# Mutations in an antibody Fv against a TIGR01244 family phosphatase

Target, a TIGR01244 family phosphatase from Robiginitomaculaceae: MFTYKKLSDDVYSTAQIFPEQIDHIAETGFKTIICNRPDMEKPGQPFSDDIRKHAADKGIGYHYLPMSPGRLTPDLLKNMEKALKESPKPVLMHCASGTRSAMLWCFVNAKELGVDEVLERATKAGFNVAQIRPALLQYVQQA

Starting heavy (HC) and light (LC) variable domains, each numbered sequentially: VH: EVQLVQSGAEVKKPGASVKVSCKASGYTSDFDFWYWVRQAPGQGLEWIGEIFLTVKIINFNEKFKSRATLTVDTSTSTAYLELSSLRSEDTAVYYCARGSWADYWGQGTLVTVSS VL: DIQMTQSPSSLSASVGDRVTITCKASQNISSYLAWFQQKPGKAPKGLIYSASTLQSGVPSRFSGSGSGTDFTLTISSLQPEDFATYYCQQYYSISRTFGQGTKVEIK

All structures and binding effects described here were computed rather than measured.

## LC Y32K and LC I94L

Design 1 combined Y to K at LC position 32 with I to L at LC position 94, and seemed to hurt predicted binding severely. In the template, initially the starting design, Y32 (CDR-L1) lay against target L119, A130 and R133, and I94 (CDR-L3) against target L137 and Q138. No reliable complex emerged, and the two effects could not be separated.

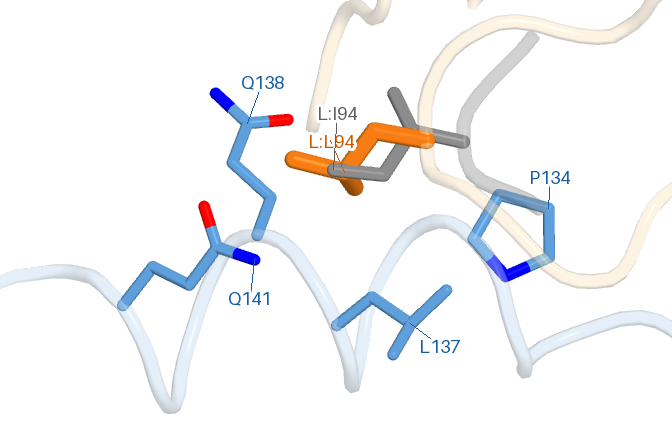
LC I94L near target P134, L137, Q138 and Q141, with the old side chain gray, the new one orange and target residues blue. Dashes in these pictures mark polar contacts in a single prediction; only those that persist from model to model count as bonds in the text.

## LC S93G

On prediction, S to G at LC position 93 appeared to hurt binding. Both residues only grazed target R133, P134 and L137, and HC I58 gained a backbone hydrogen bond to target Q138. These contacts did not explain the loss, although glycine may have loosened CDR-L3.

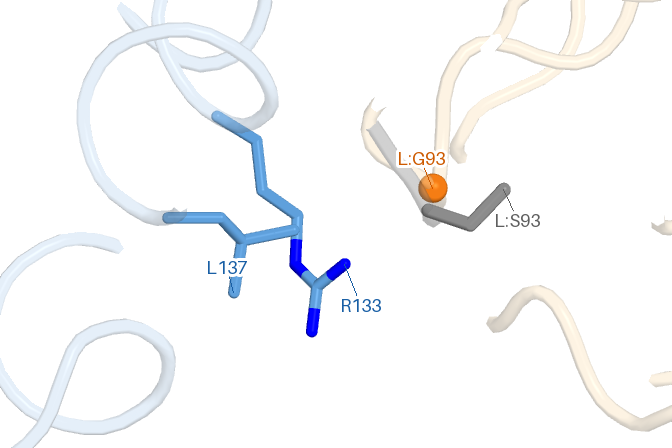
LC S93G near target R133 and L137.

## HC F33K

For F to K at HC position 33, predicted binding was much lower. This CDR-H1 ring had rested on target I132, whereas the lysine design could not be placed with confidence. A charge probably suited that nonpolar contact poorly.

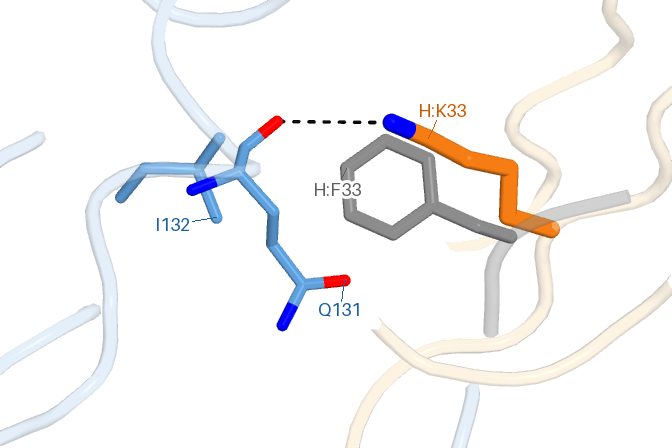
HC F33K near target Q131 and I132.

## HC L53Y and HC N59R

Together, L to Y at HC position 53 and N to R at HC position 59 were expected to weaken binding greatly. Both CDR-H2 residues had been peripheral, L53 near target R71 and N59 near target P134, A135 and Q138. The larger replacements gave no dependable model, leaving the cause unresolved.

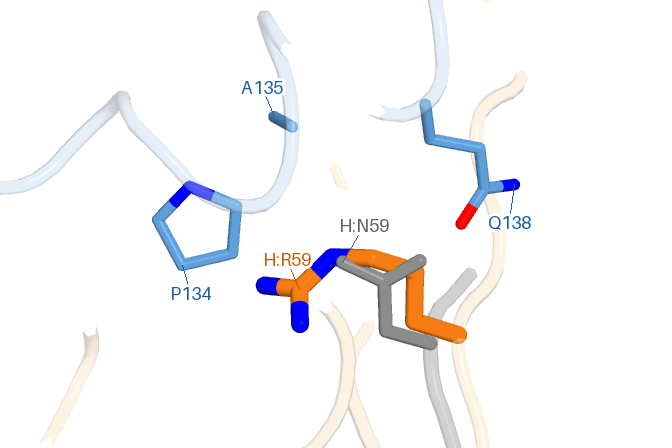
HC N59R near target P134, A135 and Q138.

## HC S29N and LC S93I

Pairing S to N at HC position 29 with S to I at LC position 93 seemed very harmful to modelled binding. S29 (CDR-H1) had skimmed target P69 and G70, and S93 was similarly marginal. The binding mode became uncertain, which those light contacts did not explain.

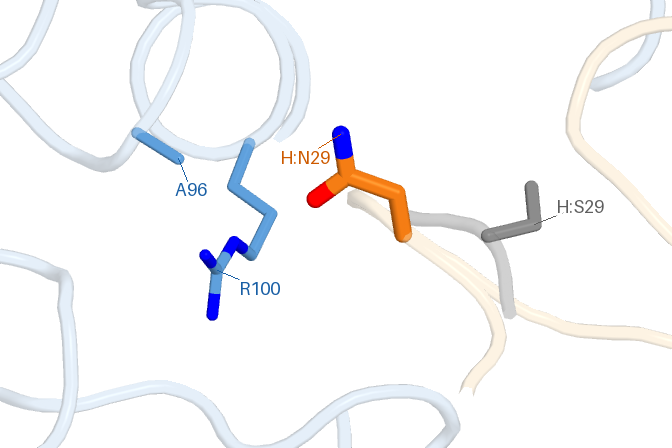
HC S29N near target A96 and R100.

## HC V55K and LC S93P

In the computation, V to K at HC position 55 with S to P at LC position 93 appeared to hurt binding badly. V55 (CDR-H2) had contacted target L72, and the mutant had no credible placement. Either a charge beside leucine or a proline constraining CDR-L3 could have been responsible.

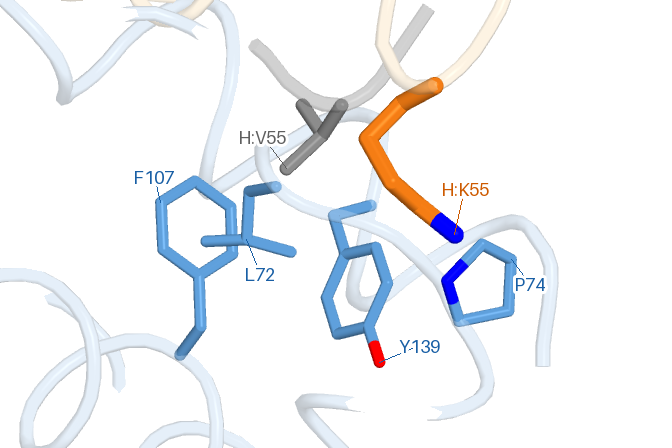
HC V55K, laid onto the template's pose, near target L72, P74, F107 and Y139.

## HC D30L

For D to L at HC position 30, computed binding was far lower. D30 (CDR-H1) had contacted target T99 and formed a salt bridge with target R100. Leucine could not supply that charge pairing, plausibly explaining why no reliable complex was found.

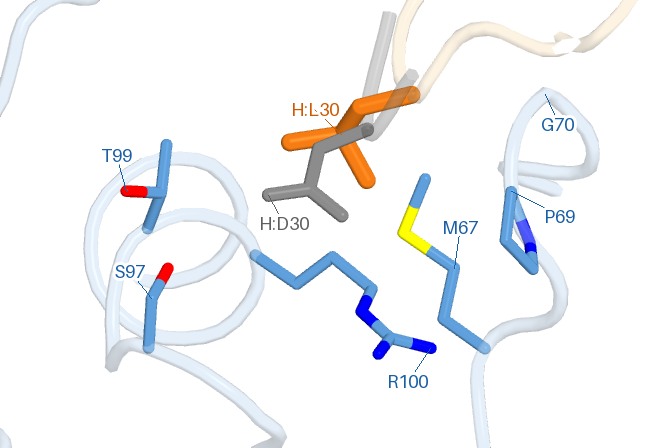
HC D30L near target M67, P69, G70, S97, T99 and R100.

## LC Y32V

The prediction was that Y to V at LC position 32 weakened binding sharply. The resulting complex was too uncertain to interpret, but valine was probably too short to replace the ring spanning target L119, A130 and R133.

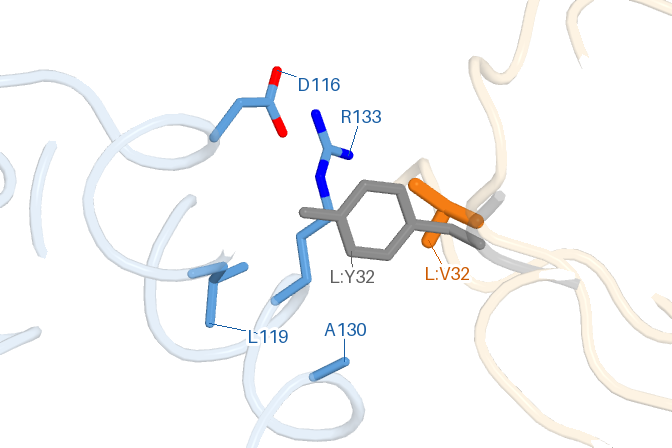
LC Y32V near target D116, L119, A130 and R133.

## HC F31L and LC Y92T

Combining F to L at HC position 31 with Y to T at LC position 92 seemed to damage predicted binding heavily. F31 (CDR-H1) had nestled among target T99, M103, V129, Q131 and I132. Y92 (CDR-L3) had lain against target R133, with a backbone hydrogen bond to it. No trustworthy arrangement remained, and losing either ring might have sufficed.

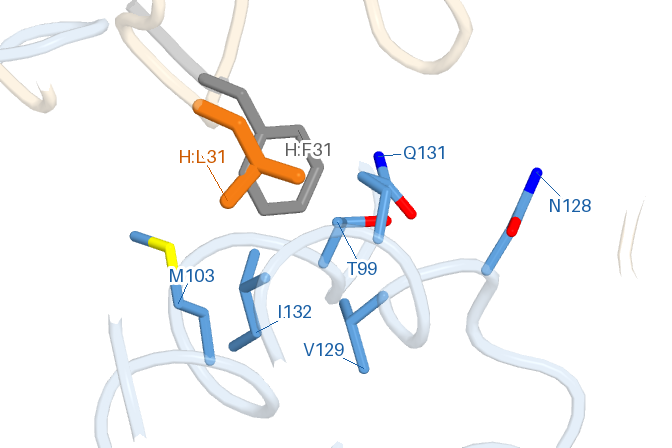
HC F31L near target T99, M103, N128, V129, Q131 and I132.

## LC Y32W

In the model, Y to W at LC position 32 appeared roughly binding-neutral, and the template was retained. Tryptophan kept target L119 and R133, left A130, reached E120 and hydrogen-bonded to D116. LC Y91 shifted from target Q131 to R133 and P134, LC R96 gained target P134, and HC W101 lost target N128. Gains and losses apparently balanced, suggesting that either large aromatic could cover this patch.

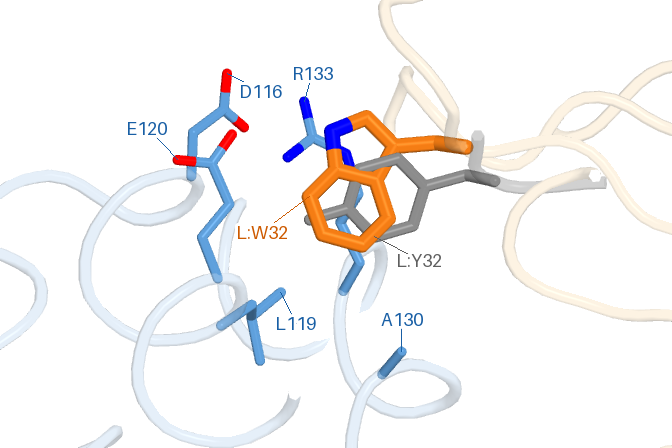
LC Y32W near target D116, L119, E120, A130 and R133.

## HC V55M

For V to M at HC position 55, predicted binding was much higher, and this design became the template. Valine had engaged only target L72, while methionine also reached L77, F107 and Y139. Its longer, flexible, uncharged side chain probably filled a hydrophobic pocket that valine left open. Nearby, HC N59 gained contact with target Q138 and HC T54 lost target L72.

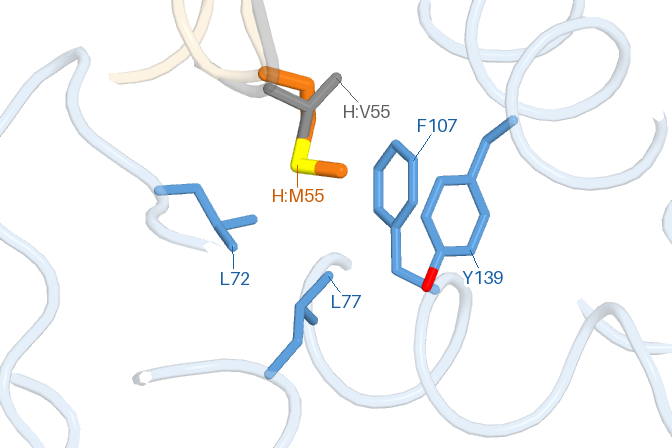
HC V55M near target L72, L77, F107 and Y139.

## LC S93G with HC M55 in place

On the new template, S to G at LC position 93 was expected to weaken binding. Serine had brushed target P134 and L137, and glycine also grazed R133. HC T54 traded target G70 for M67, and HC I57 gained target F107. The repeated loss suggested that serine supported the loop's shape, as the contacts again offered no clear cause.

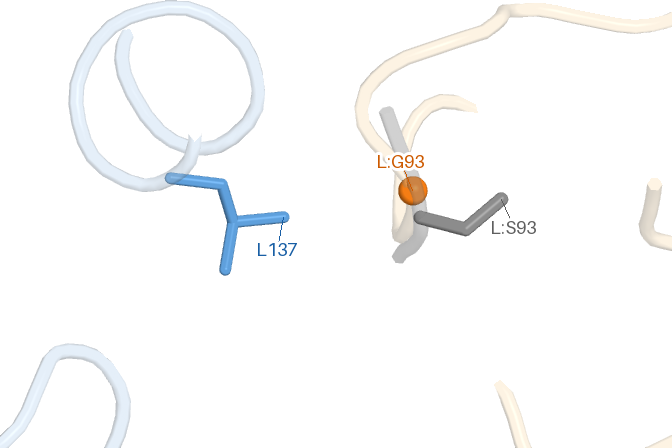
LC S93G near target L137.

## HC D30V

Changing D to V at HC position 30 seemed to hurt computed binding greatly. The salt bridge to target R100 vanished, and valine only skimmed target M67, G70 and R71. HC F31 lost target T99, HC T54 lost target G70, and HC F33 moved from target Q131 to A135. New HC M55 contacts with target T73 and P74 did not compensate. As with leucine, the missing charge was the likely cause.

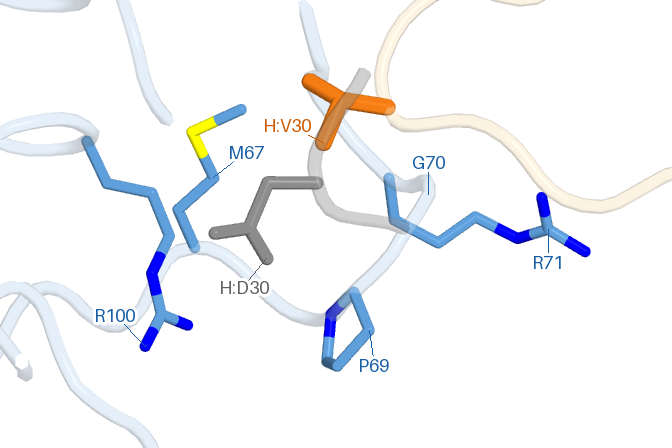
HC D30V near target M67, P69, G70, R71 and R100.

## LC I94W

By prediction, I to W at LC position 94 appeared strongly detrimental to binding. Isoleucine had fitted against target L137 and Q138, whereas tryptophan made only glancing contact with P134 and L137, although HC T54 regained target L72. The bulky ring presumably could not settle where the compact branched chain had.

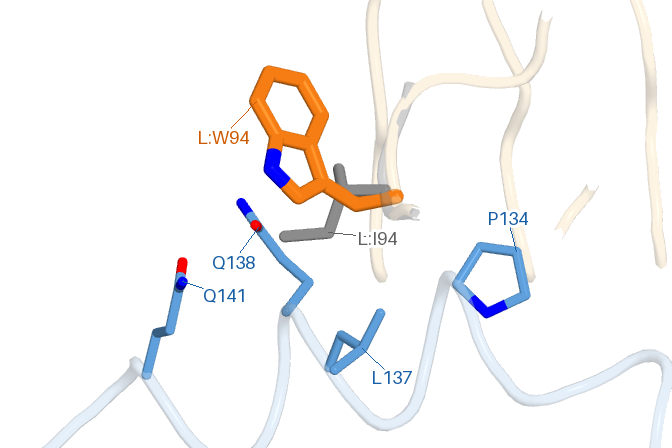
LC I94W near target P134, L137, Q138 and Q141.

## HC I58T and LC Y91F

For I to T at HC position 58 with Y to F at LC position 91, predicted binding was higher, and both mutations were kept. Position 58 (CDR-H2) stayed at the fringe of target Q138. Y91 (CDR-L3) had grazed target A130, R133 and P134, whereas phenylalanine sat firmly against A130. Removing the hydroxyl may have let the ring approach alanine more closely, but neither mutation was tested alone.

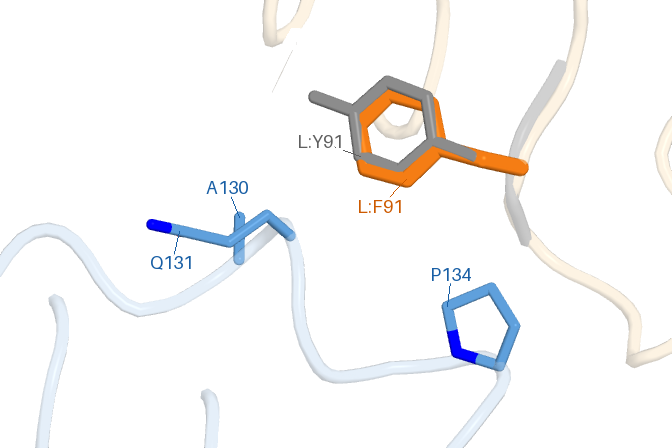
LC Y91F near target A130, Q131 and P134.

## Final design

The best design carried HC V55M, HC I58T and LC Y91F. Its interface was modelled with confidence, and its predicted binding far exceeded that of the start.

Final sequences: VH: EVQLVQSGAEVKKPGASVKVSCKASGYTSDFDFWYWVRQAPGQGLEWIGEIFLTMKITNFNEKFKSRATLTVDTSTSTAYLELSSLRSEDTAVYYCARGSWADYWGQGTLVTVSS VL: DIQMTQSPSSLSASVGDRVTITCKASQNISSYLAWFQQKPGKAPKGLIYSASTLQSGVPSRFSGSGSGTDFTLTISSLQPEDFATYYCQQFYSISRTFGQGTKVEIK

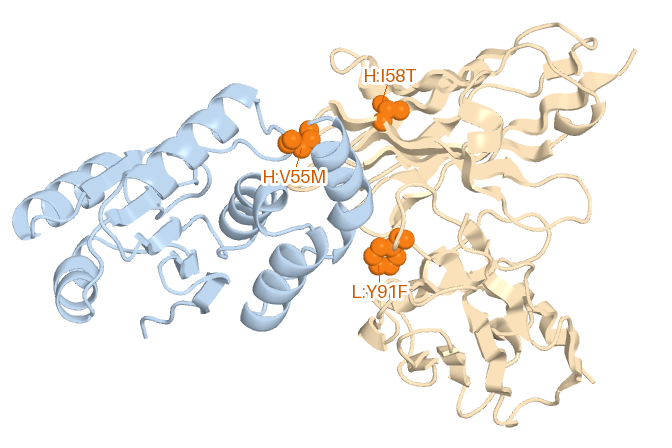
The final complex, with the target pale blue, the binder pale orange and the mutated side chains as orange spheres.

## What the predictions favored

The predictions favored a long, flexible hydrophobic residue at HC 55, reaching target L72, L77, F107 and Y139, and an aspartate at HC 30 paired with target R100. They also favored tyrosine or tryptophan at LC 32 over target L119 and R133, phenylalanine at HC 33, compact isoleucine at LC 94 against target L137 and Q138, and serine at LC 93. LC F91 and HC T58 were supported only as a pair.

The final model also relied on rings at HC 31, HC 101 and LC 92 along the target's A130 to R133 stretch, and on HC F52 and I57 around target A135. Hydrogen bonds linked HC S100 to target Q131 and LC Y49 to target N128. None of these was varied alone.

The predictions argued against nonpolar residues at HC 30, lysine at HC 33, valine at LC 32, glycine at LC 93 and tryptophan at LC 94.